The target is a putative gamma-glutamylcyclotransferase from Gammaproteobacteria.

Target sequence: MGGIGNVFTYGTLQLPEVMHAVTRAVLPAQPATLPGYARYALRGLAYPGLRAQAGTATDGILYSDIDAAALRRLDDFEDGFYRRESLRVRLASGAWTRAEVYVVPPEHYGLLLPEAWDVEAFRATALDGFMARCRAGT

Starting minibinder sequence: SAAEEAKRRWRAEDLANLMAAVARERGFEITPERRRLLERQAERLVRAAEERGRSFRSLMVEVYKKAPRLFAELRENGLEISEEILERFFGEQ

A model of the two together, with the target as the first chain:
């Protein structure tokens, strides 16, 4: 069984335990950067949103070998504020590749707060409770 | 299924958190009683959206757009957050 695509993650899915709980797969992962997008906290929520914003870039994790079943699980998991888009991300090598990205579309930018979202703060304070909900939903 | 029920529960929790955040922005302390009322309304909204084939994203946006007006009006008029008011305002009447 081969992968069918890539997913770029910038929020909770950057954590391999979260990705595994959602997709039930251990997937190849590497650092990547998405230019033209910025990551912010979402109003009232523990997880972030990503919006288009000229002059910015967001670091995250690219997961590869995403098959149809994994993508369906991700779509099911991300069905909140997000729209899935195919975008180009830059790898550490300097190469570019296409990946699916879950973004907040412009009509929903009002849900974003001005503060940046911090994955290490999430790990320290919210991850255990979040993992419980991810596992219960699978 | 159990997985679908768990997901519905987490969607309702997220929606309740959104309403609570908006209410706080409008000056309401989120007491345990107020939290419970918001949770119950969120559960009703998520189930209604599911029954109608409406996406959770669309529901979250609608609530975000409408909730500030509700809580501002309640605050301005000295009215409490109640189950009846939440159902009337967010329900399909």
């Amino acid at each position: 069984m081969g992968g069918i695509g890539n997913v770029f993650t910038y929020g909770t899915l950057q954590l391999p335990e979260v990705m595994h709980a959602v997709t039930r797969a251990v997937l190849p992962a590497q650092p990547a950067t998405l230019p033209g997008y910025a990551r912010y906290a979402l109003r009232g929520l523990a997880y972030p949103g990503l919006r288009a914003q000229a002059g910015t870039a967001t670091d995250g994790i690219l997961y590869s070998d995403i098959d149809a079943a994994a993508l369906r699980r991700l779509d099911d998991f991300e069905d909140g504020f997000y729209r899935r888009e195919s975008l180009r991300v830059r790898l550490a090598s300097g190469a570019w590749t296409r990946a699916e990205v879950y973004v907040v579309p412009p009509e929903h930018y009002g849900l974003l707060l001005p503060e940046a979202w911090d994955v290490e703060a999430f790990r320290a304070t919210a991850l255990d409770g979040f993992m419980a909900r991810c596992r219960a939903g699978t | 299924s159990a997985a679908e029920e768990a997901k519905r529960r987490w969607r309702a929790e997220d929606l309740a958190n959104l309403m609570a955040a908006v209410a706080r922005e409008r000056g309401f302390e989120i007491t345990p009683e107020r939290r419970r009322l918001l949770e119950r309304q969120a559960e009703r909204l998520v189930r209604a959206a599911e029954e109608r084939g409406r996406s959770f994203r669309s529901l979250m946006v609608e609530v975000y757009k409408k909730a500030p007006r509700l809580f501002a009006e309640l605050r301005e008029n000295g009215l409490e957050i109640s189950e009846e008011i939440l159902e009337r305002f967010f329900g399909e009447q």

All structures and binding outcomes described here are computed, and none has been tested by experiment.

The first mutant changes binder lysine 7 to glutamine. In the parent, which is the best design so far and here the starting one, this helix 1 lysine forms a salt bridge with target Asp76. Predicted affinity is lower. Gln7 holds no steady contact and the binder shifts, gaining contacts with target Asp79 and Phe81 but losing the bridge from its Arg11 to Asp79 and the hold of its Asp14 on target Tyr47. The positive charge probably helps keep helix 1 in register, and lysine stays.

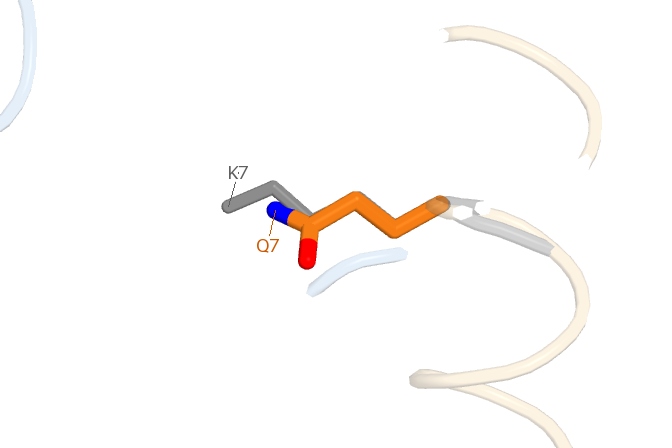
Lysine 7 to glutamine, with the old binder overlaid on the new pose, the old side chain gray and the new one orange; target residues, blue in these close-ups, are too distant to appear. These views use one predicted model apiece and draw its polar contacts as dashes; a bond that most other predictions lack is treated as absent in the text.

One turn along the helix, the binder's Trp10 lies against target Arg133. Replacing tryptophan 10 with arginine is predicted to destabilize the complex. Arg10 still meets Arg133, but the salt bridge between that target residue and binder Asp14 disappears. An aromatic ring is a good partner for arginine, whereas a second positive charge may repel it or compete for the aspartate.

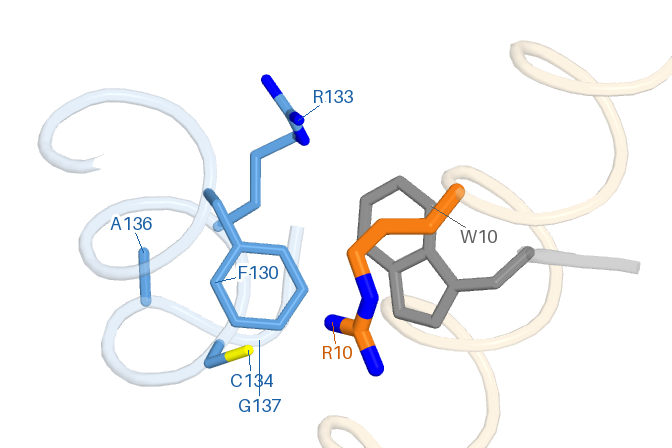
Tryptophan 10 to arginine, with target Phe130, Arg133 and Cys134.

On binder helix 3, valine 61 to histidine alters a residue that rests on target His108. This mutant has higher predicted affinity and becomes the parent. His61 keeps the same partner, so the gain plausibly comes from a ring covering the target's imidazole better than a short, branched side chain can.

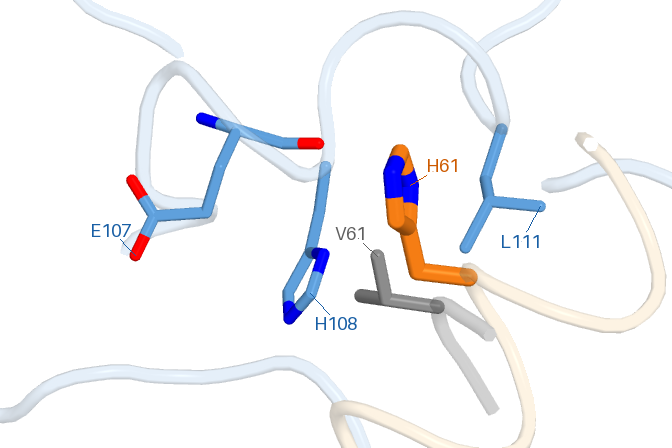
Valine 61 to histidine, with target Glu107, His108 and Leu111.

The next replacement is phenylalanine 56 to histidine, at a helix 3 position that lies by target Asp79 and Gly80 in the starting design but has no steady contact in the current parent. Predicted affinity is essentially unchanged. His56 only grazes Asp79, and binder Tyr64 loses its hydrogen bond to target Arg43. Neither ring seems to contribute much, and the parent is retained.

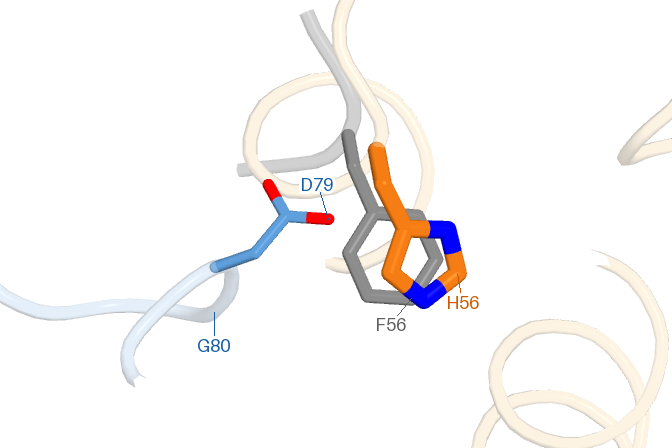
Phenylalanine 56 to histidine, beside target Asp79 and Gly80.

A helix 1 mutant combines tryptophan 10 to tyrosine, aspartate 14 to methionine, valine 22 to alanine and glutamate 25 to tyrosine. In the parent, Trp10 lies on target Arg133, while Asp14 bridges to that arginine, hydrogen-bonds to target Tyr47 and sits against Leu45. Val22 brushes target Arg43, with which Glu25 forms a salt bridge. Predicted affinity falls sharply, and the binder can no longer be placed reliably. Removing the acidic partners of both arginines is a likely cause, although no single replacement can be blamed.

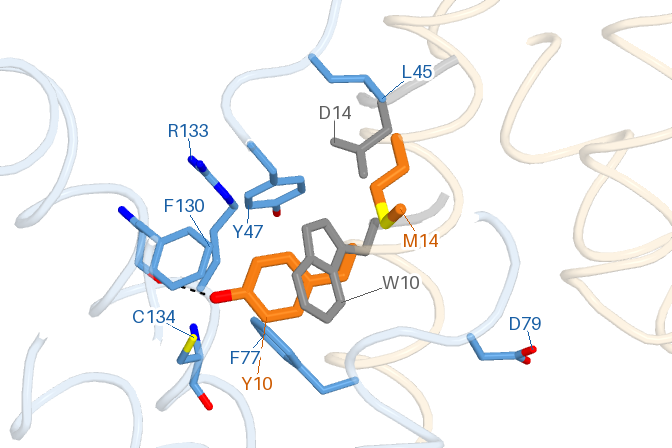
Aspartate 14 to methionine and tryptophan 10 to tyrosine, with target Leu45, Tyr47 and Arg133.

Tryptophan 10 to arginine is now made in the parent carrying His61, where the indole still rests on target Arg133. The replacement is predicted to destabilize the complex severely. Arg10 stays against Arg133, and binder Arg57 gains a hydrogen bond to the backbone of target Tyr82, but binder Leu18 leaves target Leu111. The disturbed contacts differ between the two backgrounds, so the shared explanation is more likely the exchange of a broad ring for a like charge.

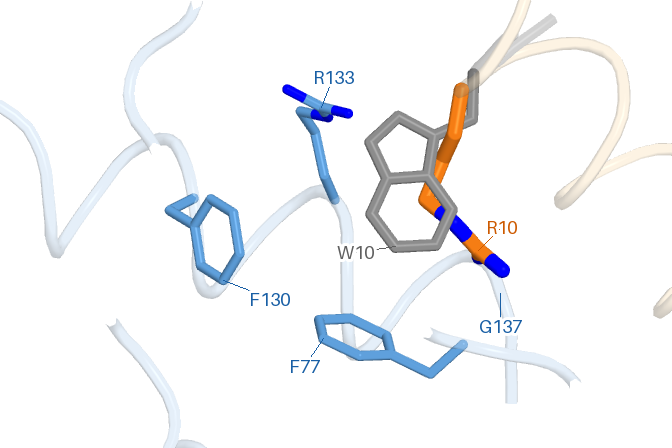
Tryptophan 10 to arginine, with target Phe77, Phe130 and Arg133.

Proline 68 to aspartate changes a helix 3 residue with no lasting target contact. Predicted affinity rises, and Asp68 is carried forward. It makes no steady contact either, and binder Tyr64 loses its hydrogen bond to the backbone of target Gly110, so the contacts do not explain the gain. Removing a proline may let the helix adopt a more favorable shape.

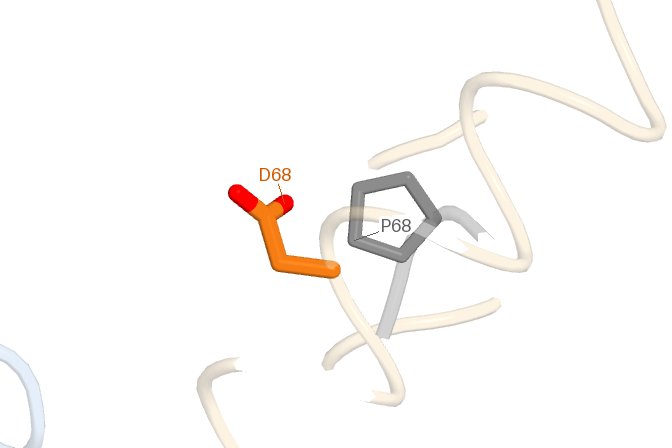
Proline 68 to aspartate, with the old binder overlaid on the new pose and no target residue near enough to draw.

Arginine 11 to aspartate, leucine 18 to isoleucine, arginine 57 to methionine and tyrosine 64 to phenylalanine are introduced together. The parent's Arg11 pairs with target Asp79, and its Arg57 lies against Asp79 and Phe81. Leu18 and Tyr64 both contact target Arg43 and Leu111, with Tyr64 also covering Gly110 and hydrogen-bonding to Arg43. The mutant's predicted affinity is far lower, and no dependable binding mode emerges. Reversing the charge that faces Asp79 could be costly, but its effect cannot be separated from the others.

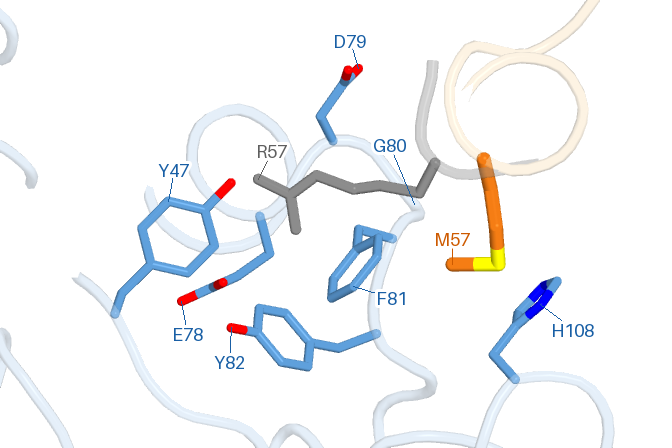
Arginine 57 to methionine, with target Asp79, Gly80, Phe81 and Tyr82.

Another combination comprises phenylalanine 28 to isoleucine, serine 58 to aspartate, histidine 61 to tyrosine and serine 82 to threonine. Of these binder residues, only His61 steadily engages the target, lying on His108 and hydrogen-bonding to the backbone of Glu107. Together the replacements are predicted to stabilize the complex, and all pass into the new parent. Tyr61 spans target His108 and Leu111, Asp58 lightly touches His108, and binder Arg57 gains a hydrogen bond to the backbone of target Tyr82. The loop residues Ile28 and Thr82 remain off the interface. Broader coverage by the tyrosine is a reasonable explanation, though this mutant does not isolate it.

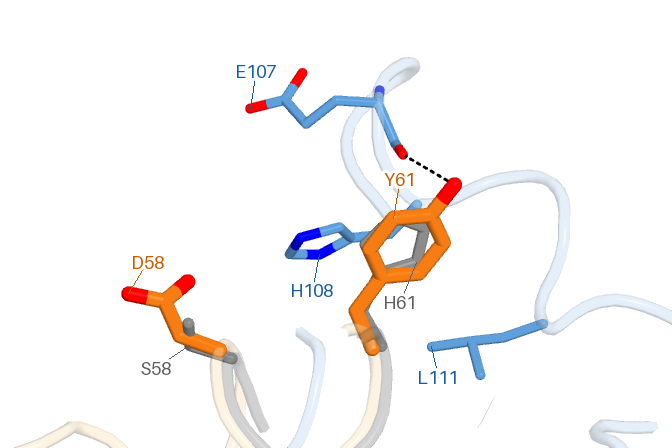
Histidine 61 to tyrosine and serine 58 to aspartate, with target Glu107, His108 and Leu111.

The binder's Tyr64, on helix 3, lies across target Arg43, Gly110 and Leu111. With tyrosine 64 changed to lysine, predicted affinity is much lower. Lys64 reaches Arg43 and Leu111 but not Gly110, and it brings a positive charge close to the arginine. Repulsion and the loss of the ring probably outweigh the packing gained by binder Glu25 on Arg43 and binder Met60 on Leu111.

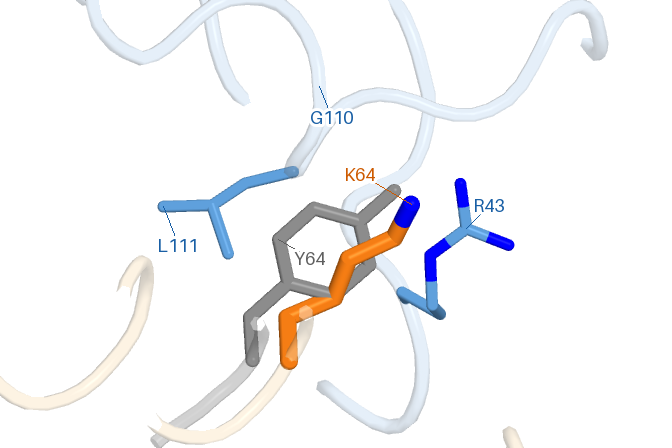
Tyrosine 64 to lysine, with target Arg43, Gly110 and Leu111.

Tyrosine 61 to valine restores the starting residue where the parent's ring covers target His108 and Leu111. The reversion is predicted to destabilize the complex. Val61 reaches only His108, and binder Arg57 loses its hydrogen bond to the backbone of target Tyr82. Both histidine and tyrosine have now outperformed valine, which supports a preference for a ring here.

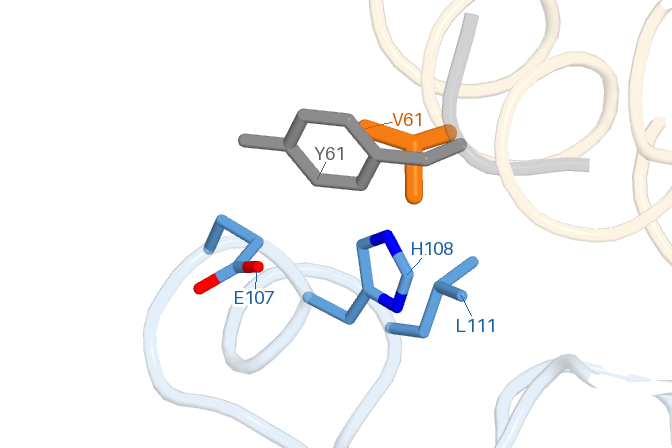
Tyrosine 61 to valine, with target Glu107, His108 and Leu111.

Tyrosine 64 to leucine puts an aliphatic side chain in place of the ring lying on target Arg43, Gly110 and Leu111. Predicted affinity drops, though less than with lysine. Leu64 keeps the same partners, so their identity does not account for the difference. A flat aromatic face may fit against the arginine and glycine more closely, while leucine at least avoids the repulsion that lysine introduces.

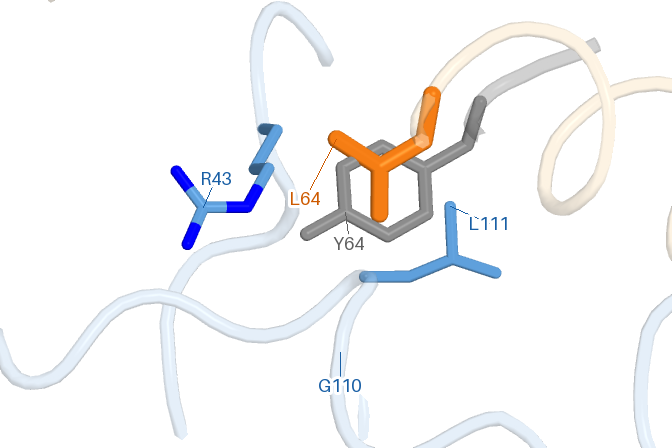
Tyrosine 64 to leucine, with target Arg43, Gly110 and Leu111.

Further along helix 3, leucine 70 to methionine involves a residue with no regular target partner. The replacement leaves predicted affinity about where it was. Met70 also stays clear of the target, as suits a conservative exchange away from the interface, and the parent keeps its leucine.

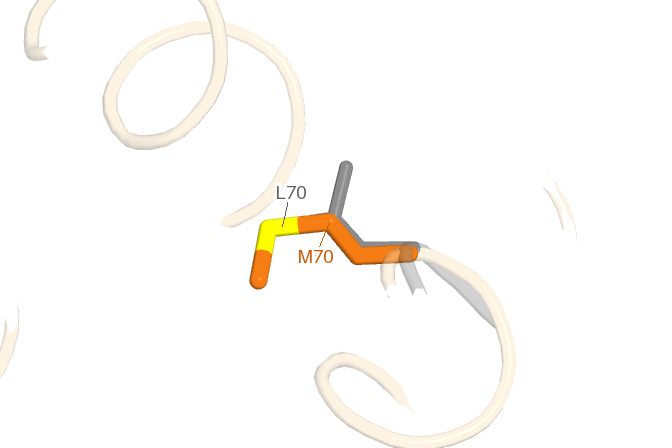
Leucine 70 to methionine, with no target residue close enough to show.

Back on helix 1, the binder's Leu18 nestles against target Arg43 and Leu111. Leucine 18 to aspartate is predicted to destabilize the complex greatly, leaving no credible bound arrangement. Although an acid might seem a natural partner for Arg43, this position probably needs nonpolar contact with Leu111 and the arginine's carbon chain. Burying a carboxylate there would carry a heavy desolvation cost.

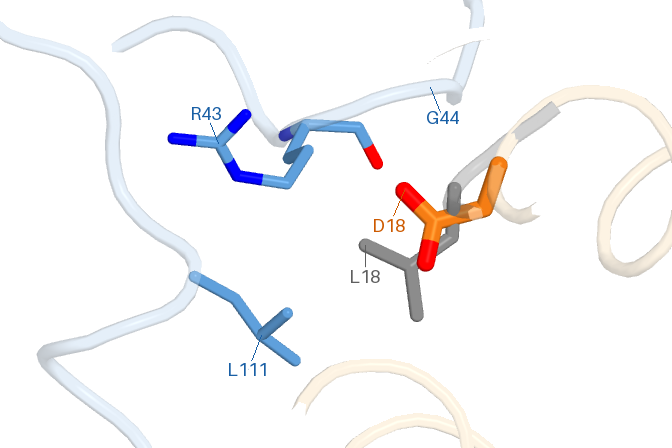
Leucine 18 to aspartate, with target Arg43, Gly44 and Leu111.

The following mutant carries alanine 3 to glutamate, alanine 21 to phenylalanine, glutamate 25 to methionine and phenylalanine 56 to glutamine. The parent's Glu25 forms a salt bridge with target Arg43. The others make only glancing contact with the target: Ala3 with Gly137, Ala21 with Arg43 and Gly44, and Phe56 with Asp79 and Gly80. Predicted affinity is far below the parent's, and the binder's placement becomes uncertain. Loss of the bridge and crowding by Phe21 are both possible causes, neither tested alone.

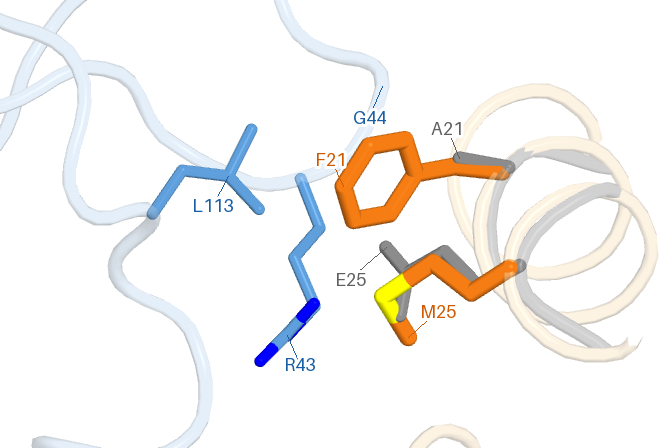
Alanine 21 to phenylalanine and glutamate 25 to methionine, overlaid on the parent's pose, with target Arg43, Gly44 and Leu113.

Glutamate 25 to aspartate shortens the binder's salt-bridge partner for target Arg43 by one methylene group. A large fall in predicted affinity results. Asp25 still forms the bridge, so the contacts leave the loss unexplained. The shorter side chain may strain the pairing, and aspartate is also less favorable within a helix.

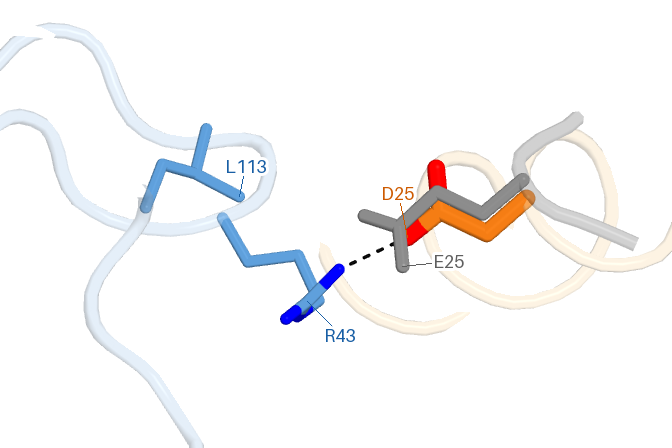
Glutamate 25 to aspartate, with target Arg43 and Leu113.

Phenylalanine 56 to glutamine is next made alone, at the position that skims target Asp79 and Gly80. It is predicted to stabilize the complex, and the mutant becomes the parent. Gln56 makes only light contact with target Asp79 and Phe81, while binder Met60 gains packing on target Leu111. Since histidine made no difference in an earlier parent, polarity alone is an unlikely explanation. A flexible side chain in place of a ring may let helix 3 settle more closely.

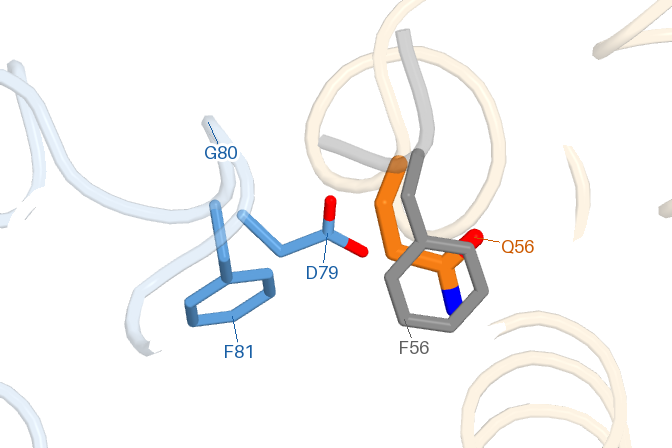
Phenylalanine 56 to glutamine, with target Asp79, Gly80 and Phe81.

Aspartate 14 to phenylalanine, leucine 18 to proline, glutamate 25 to aspartate and arginine 57 to glutamate are combined in one mutant. In the parent, Asp14 engages target Leu45, Tyr47 and Arg133, Leu18 contacts Arg43 and Leu111, and Glu25 pairs with Arg43. Arg57 lies against target Phe81, Pro105 and His108, hydrogen-bonding to His108 and the backbone of Phe81 and Tyr82. Predicted affinity is drastically lower, with no trustworthy model of the complex. Asp25 is already unfavorable alone, Pro18 may disrupt helix 1, and Phe14 and Glu57 cannot reproduce the polar bonds of the residues they replace.

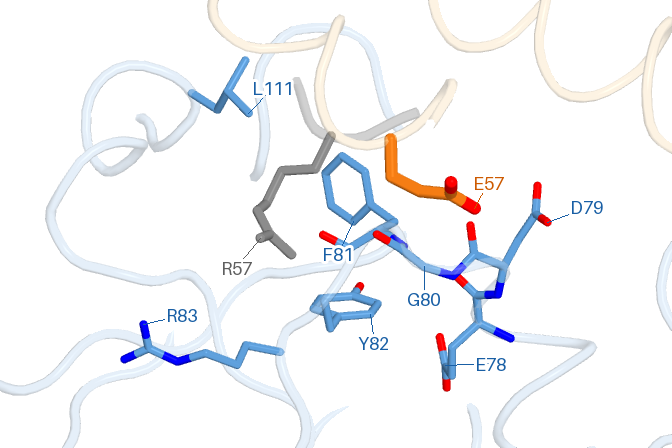
Arginine 57 to glutamate, overlaid on the parent's pose, with target Glu78, Asp79, Phe81 and Tyr82.

The best design overall is the mutant that gains Gln56 as a single replacement. It differs from the start by Ile28, Gln56, Asp58, Tyr61, Asp68 and Thr82, has much higher predicted affinity, and forms a confidently modelled interface.

Final sequence: SAAEEAKRRWRAEDLANLMAAVARERGIEITPERRRLLERQAERLVRAAEERGRSQRDLMYEVYKKADRLFAELRENGLEITEEILERFFGEQ

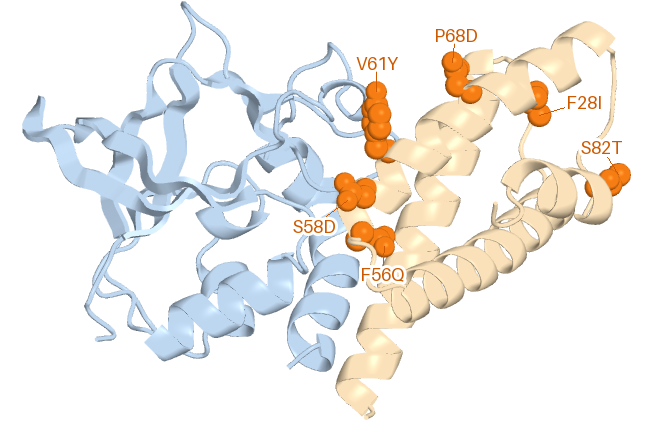
The final complex, with the target pale blue, the binder pale orange and the side chains that differ from the start shown as orange spheres.

Against this target, the predictions favor a binder whose helix 1 presents complementary charges: Lys7 and Arg11 toward target Asp76 and Asp79, Asp14 toward Arg133 and Tyr47, and the full reach of Glu25 toward Arg43. Between them, they favor an aromatic residue at position 10 against Arg133 and a nonpolar one at 18 against Arg43 and Leu111. On helix 3, tyrosines at 61 and 64 cover the target loop bearing His108, Gly110 and Leu111. Arg57 bonds to the backbone of target Phe81 and Tyr82, Asp58 bonds to His108, and Met60 contacts Leu45, Phe81 and Leu111. The roles of Arg11, Asp14, Arg57, Asp58 and Met60 are less certain, because none is varied alone.

At the margins, the predictions favor glutamine over phenylalanine at binder position 56 and aspartate over proline at 68. They disfavor positive charge at 10 or 64, an acid at 18, glutamine at 7, a shorter acid at 25, and aliphatic side chains in place of the rings at 61 and 64.